The target is the ribosome silencing factor of Parolsenella, or possibly one domain of it, and the binder is a nanobody.

Target sequence: MTQPMDVAREAALAADAKKATDIVALDVRGLSDVADAIVVCTAANSRLASSVVDEVEDRLRSRFGLSALSVTGENDGPWVLADFGDVLVHVFSPEGRDYYRIERLWGDAPAIDVAFED

Starting nanobody: QVQLQESGGGLVQAGGSLRLSCAASEHSYDFESLGWFRQAPGKEREFVAAIMWKLKIRYYADSVKGRFTISRDNAKRTQYLQMSSLKPEDTAVYYCAAADRPVTSKAPDEWDYWGQGTQVTVSS

Predicted complex (target, then binder):
Amino acid sequence: MTQPMDVAREAALAADAKKATDIVALDVRGLSDVADAIVVCTAANSRLASSVVDEVEDRLRSRFGLSALSVTGENDGPWVLADFGDVLVHVFSPEGRDYYRIERLWGDAPAIDVAFED
Amino acid sequence: QVQLQESGGGLVQAGGSLRLSCAASEHSYDFESLGWFRQAPGKEREFVAAIMWKLKIRYYADSVKGRFTISRDNAKRTQYLQMSSLKPEDTAVYYCAAADRPVTSKAPDEWDYWGQGTQVTVSS
């Protein structure tokens, strides 16, 4: 059985590998009625946003056999969602991240510990 | 001209439940952000709940978390506010709101379209 927290960790690692910044993974069980975990990150431009989404999809498929149910938003727009069911991956432009600040909607959520590599 | 219309308000006893509905006058409209606000007599209009249904975001005022659920029926293009464990302090006129863009603000001035309101009265 695939654990949502492990999926979220892998998604965060995939985003980091593709140079996303300000990566936050949140355990939203008990706080959200639509997901168990969310990953929020920033991609400096549209090419990086595409690279992040592609890498997340590739790793989650490879490690967990998990495919996105949908990808919403345009990579050159301020906010992209890759929806993996129990795990949602939000990718923002820098301007979108600062404007929407969606992680504040779950301000009480525990952070998921992710061992990022340099 | 887009008009939002609420329905389902009424009188209910404390501890009871009620479901509010909101529909647009034109079925072709597909607002990204949908929300509910309420206003009690002598008070400012306050945020209750919102959904960005494509972006899978739902968020609530602290006073209603765990008791109220916002949802959308995509086929009917109708949003709902399911209210449970109602309290006398939930008594207010409830307003449906919408915007063509993602809205994460609880401020009423960030919302573009409004309904006329439906009264909810919770008796003790």

The target's site combines strand residues (T72, W79, L81, D83, L88, H90), helix residues (Y100, I102, R104, L105) and loop residues (D33, V34, D76, W106). Numbering runs sequentially along each chain, not by an antibody scheme. All structures and outcomes here are computed predictions, not measurements. Swaps always name binder residues, and each candidate is compared with the parent, the best design so far.

What does R58→L do in CDR2, where the arginine forms a salt bridge with target D33 and rests against target V34?

Prediction: Predicted affinity rises, and R58→L is carried forward. Leucine gives up the bridge but keeps V34, while binder T104 gains target L105. Nonpolar contact may matter more here than the charge pair.

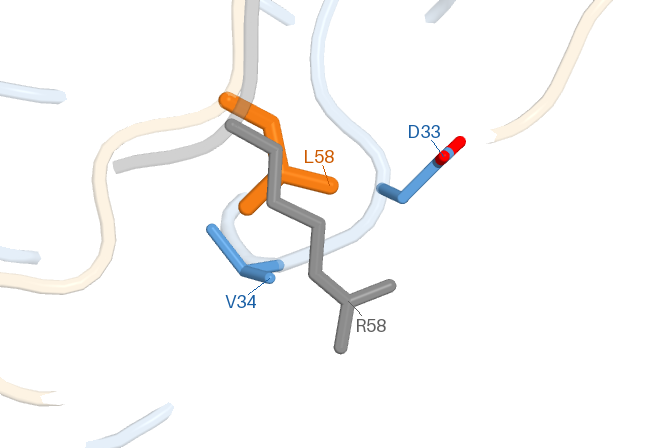
R58→L beside target D33 and V34, with the old side chain gray, the new one orange and target residues blue. The close-ups each come from a single predicted structure, whose polar contacts are dashed; the text follows the consensus of the predictions, so the two can differ.

How does L55→I fare, given that this CDR2 leucine lies against target W79?

Prediction: Predicted affinity falls sharply, and no reliable pose emerges. Isoleucine is just as hydrophobic but branches nearer the backbone, so shape may be the difficulty.

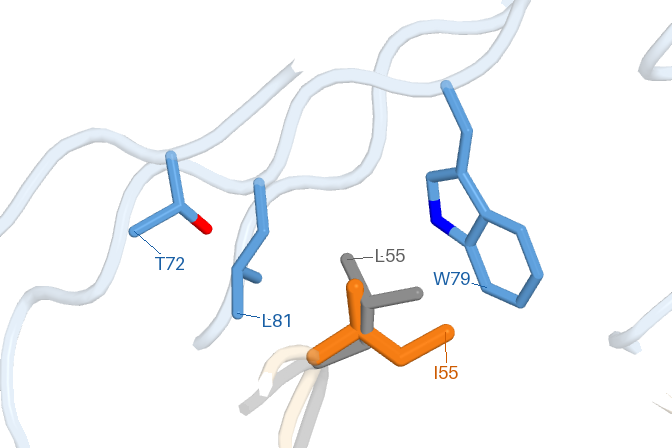
L55→I with target T72, W79 and L81.

What about L58→R + E110→D? The leucine touches target V34, and the CDR3 glutamate only grazes target Y99.

Prediction: The pair is predicted to impair binding. R58 bridges to target D33 again, and D110 makes no lasting contact. Binder Y60 loses its hydrogen bond to D33, and binder T104 leaves target W79 and L105. The restored bridge apparently cannot offset these losses.

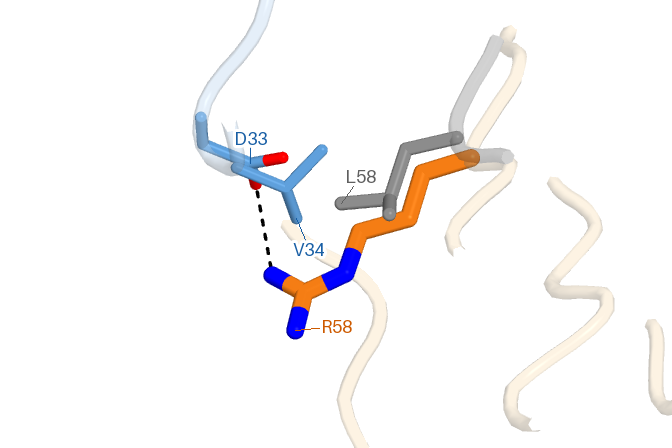
L58→R with target D33 and V34.

What follows from K56→H + P102→F? In CDR2, the lysine meets target L81 and pairs with target D83; in CDR3, the proline touches target W79 and Y100.

Prediction: This candidate underperforms badly in silico. Without a trustworthy pose, contacts cannot show which swap is responsible.

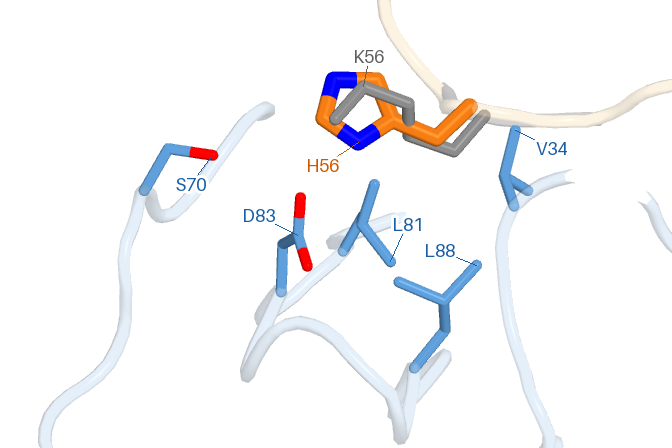
K56→H with target V34, S70, L81, D83 and L88.

Now consider L55→F + T104→I. What happens when they replace a leucine on target W79 and a CDR3 threonine that touches target W79, Y100 and L105 and hydrogen-bonds to Y100's backbone?

Prediction: They are predicted to improve binding, and both join the parent. F55 spans target T72, W79 and L81; binder I104 keeps W79 and Y100 but drops L105 and the hydrogen bond. Broader coverage of the strands plausibly helps, though neither swap is tested alone.

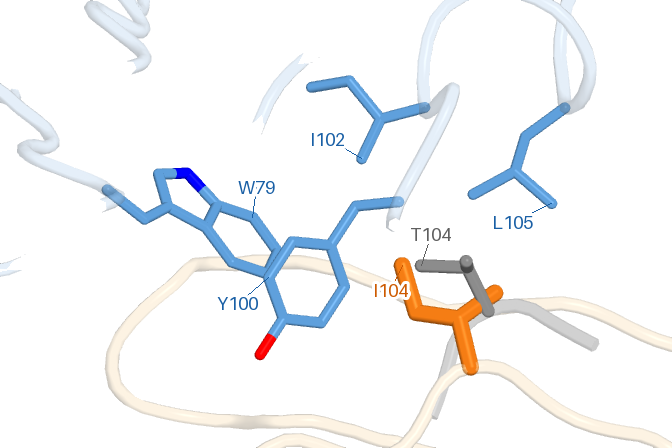
T104→I with target W79, Y100, I102 and L105.

Where does M52→S + F55→L + L58→R lead? The CDR2 methionine touches target W79, the phenylalanine covers target T72, W79 and L81, and the leucine brushes target D33 and V34.

Prediction: Predicted affinity is far lower, with no dependable pose. Shrinking two side chains around W79 may remove too much nonpolar surface.

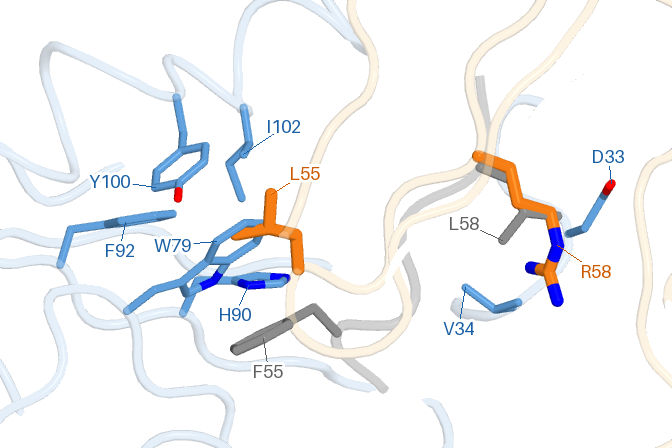
F55→L and L58→R, overlaid on the parent's pose, with target D33, V34, W79, H90, F92, Y100 and I102.

And F55→L + Y59→Q, where the phenylalanine lies across target T72, W79 and L81 and the CDR2 tyrosine leans on target L105?

Prediction: The swaps are predicted to diminish binding greatly. The pose shifts: L55 meets target W79 and I102, while Q59 finds no stable partner. Binder K54 reaches W79, but binder M52 and I57 lose it, and binder K56 leaves target L81. The two rings may help hold CDR2 in position.

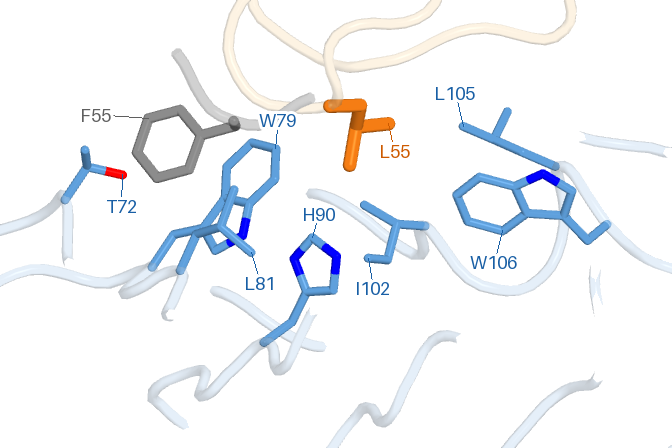
F55→L with target T72, W79, L81, H90, I102, L105 and W106.

What comes of F55→S + K56→I + I104→V? Besides the phenylalanine on the strands, this replaces a lysine touching target L81 and L88 and bridging to D83, and an isoleucine on target W79 and Y100.

Prediction: Predicted affinity drops steeply, and the model settles on no convincing pose. Each new side chain is shorter, perhaps leaving the hydrophobic surface poorly covered.

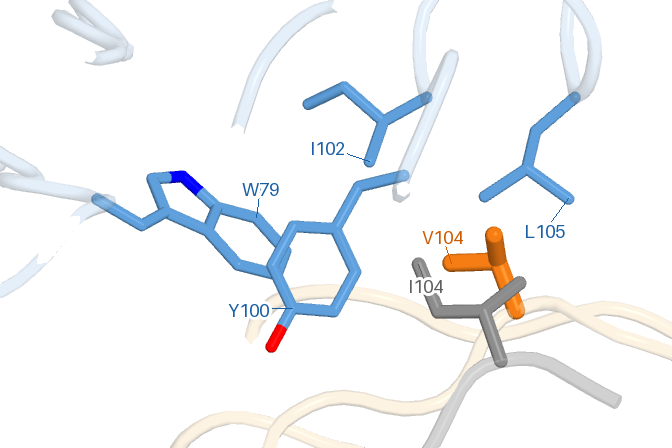
I104→V with target W79, Y100, I102 and L105.

How does F55→L + A107→I compare? The ring covers target T72, W79 and L81, whereas the CDR3 alanine has no consistent target contact.

Prediction: It underperforms by a wide margin in silico, without a reliable pose. Losing the ring is a plausible cause, although added bulk at binder position 107 could contribute.

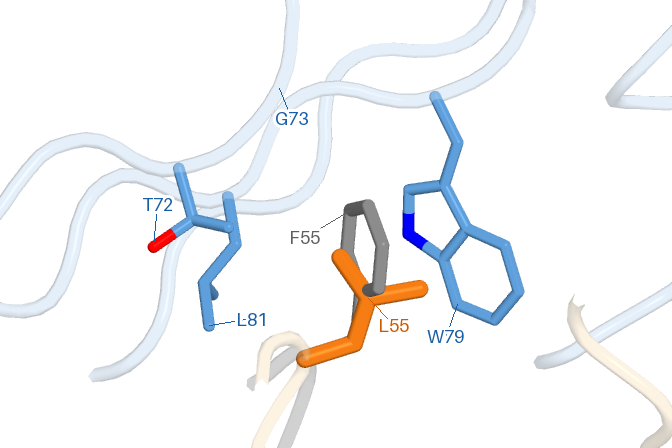
F55→L with target T72, G73, W79 and L81.

What does M52→I + K56→L + P102→Y bring? The methionine touches target W79, the lysine meets target L81 and L88 and pairs with D83, and the proline contacts target W79 and Y100.

Prediction: Predicted affinity is higher, and all three swaps are kept. Each retains its nonpolar partners, though the D83 bridge disappears. Binder L58 and Y60 settle against target V34 and D33 respectively, while binder I57 loses target W106 and binder I104 loses W79. Leucine may suit the target's leucines, and tyrosine its aromatic rings, but the credit cannot be divided.

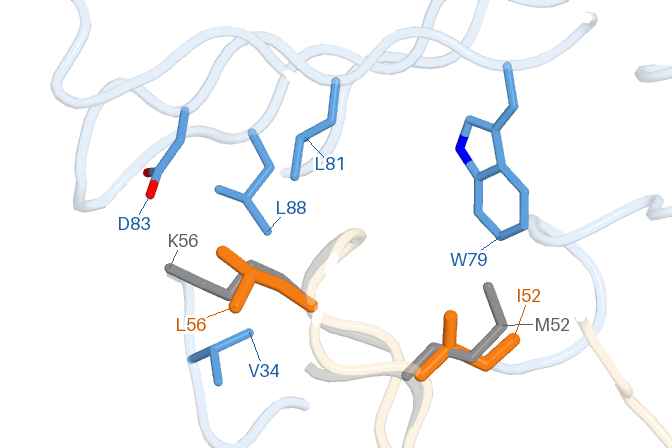
K56→L and M52→I with target V34, W79, L81, D83 and L88.

What is the effect of K54→G + Y59→W in CDR2, where the lysine rests on target T72 and the tyrosine on target L105?

Prediction: The pair is predicted to impair binding severely. G54 only skims target T72 and L81, while W59 still touches L105. Glycine may loosen the loop, or tryptophan may fit poorly; these modest contact changes do not explain so large a fall.

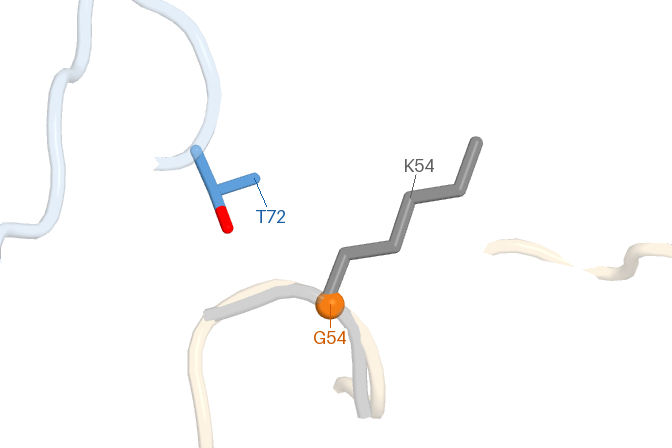
K54→G with target T72.

What if F55→L + L56→K + Y102→P restores three starting residues? The phenylalanine covers target T72, G73, W79 and L81, the leucine meets target L81 and L88, and the tyrosine touches target W79 and Y100.

Prediction: Predicted affinity falls a long way. L55 keeps only W79, while K56 and binder P102 retain their predecessors' partners and K56 regains the D83 bridge. Binder I57 adds target L105 and W106, and binder Y60 slips off target D33. Again, a salt bridge seems unable to compensate for reduced coverage.

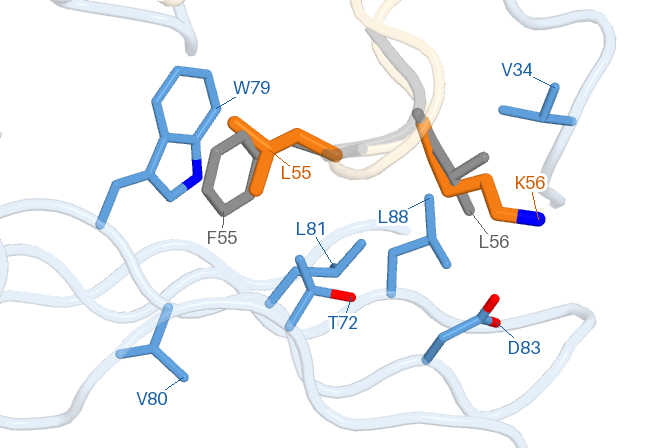
F55→L and L56→K with target V34, T72, W79, V80, L81, D83 and L88.

How does I52→S + L56→V + L58→M turn out? The old residues touch, in order, target W79, target L81 and L88, and target D33 and V34.

Prediction: Predicted affinity is much lower, and no credible pose is found. Serine and valine may be too short to reach the strands, though methionine's role is unresolved.

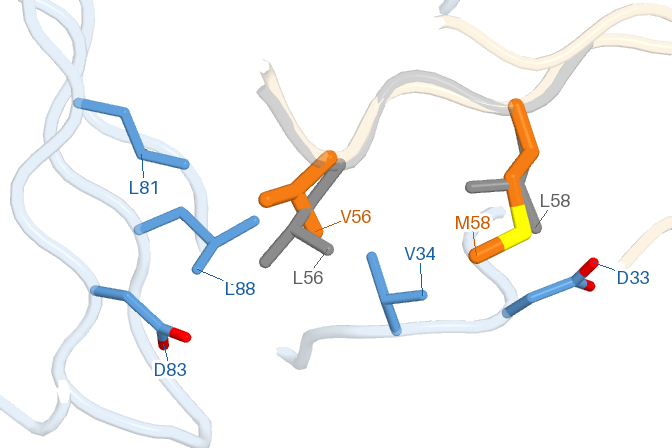
L56→V and L58→M, overlaid on the parent's pose, with target D33, V34, L81, D83 and L88.

What about F55→E + L56→R + Y59→V, replacing the ring over target T72, G73, W79 and L81, the leucine on target L81 and L88, and the tyrosine on target L105?

Prediction: These swaps are predicted to diminish binding drastically, leaving the pose uncertain. Glutamate would place a charge on a largely nonpolar patch, and valine may fall short of L105.

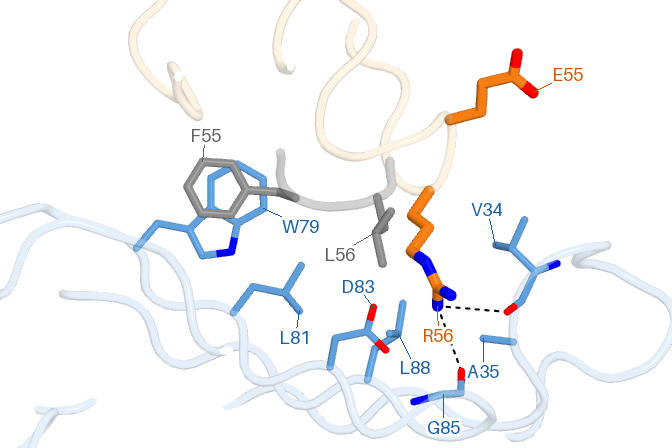
L56→R and F55→E with target V34, A35, W79, L81, D83, G85 and L88.

What does W53→E + L58→R do? The CDR2 tryptophan has no regular target contact, and the leucine lies against target D33 and V34.

Prediction: This candidate outperforms the parent in silico, and both swaps stay. E53 also lacks a steady partner, R58 touches V34 without bridging to D33, and binder L56 gains target D83. The contacts do not explain the gain, especially since leucine was favored at position 58 earlier.

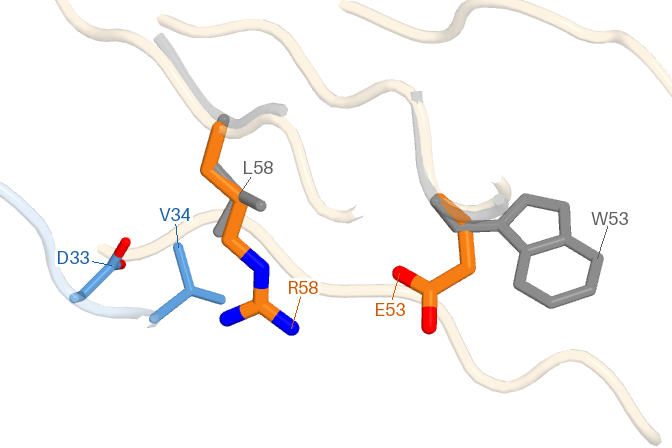
L58→R and W53→E with target D33 and V34.

That candidate is the best overall, with a confidently modelled interface and far higher predicted affinity than the start. It carries M52→I + W53→E + L55→F + K56→L + P102→Y + T104→I, with position 58 back to arginine.

Final nanobody: QVQLQESGGGLVQAGGSLRLSCAASEHSYDFESLGWFRQAPGKEREFVAAIIEKFLIRYYADSVKGRFTISRDNAKRTQYLQMSSLKPEDTAVYYCAAADRYVISKAPDEWDYWGQGTQVTVSS

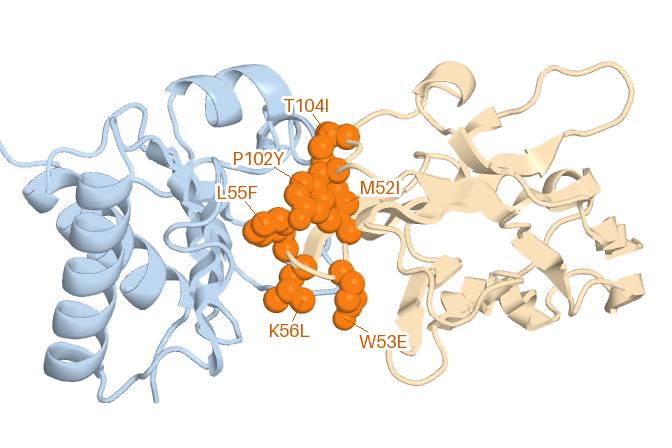
The final complex, with the target pale blue, the binder pale orange and side chains that differ from the start as orange spheres.

For this target, the predictions favor hydrophobic coverage centered on its W79, supplied by binder I52, F55, I57 and Y102. They favor leucine at binder position 56 against target L81 and L88, tyrosine at 59 against target L105, and isoleucine at 104 along target Y100, I102 and L105. At the edges, binder K54 touches target T72 and pairs with D76, binder Y60 hydrogen-bonds to target D33, and binder position 58 meets target V34 with leucine or arginine, depending on context.

Salt bridges to target D33 and D83 appear dispensable. The predictions disfavor giving up the aromatic ring at binder position 55, as well as serine at 52, glycine at 54, branching near the backbone at 56 and replacing Y59, though these lessons come mostly from combined swaps.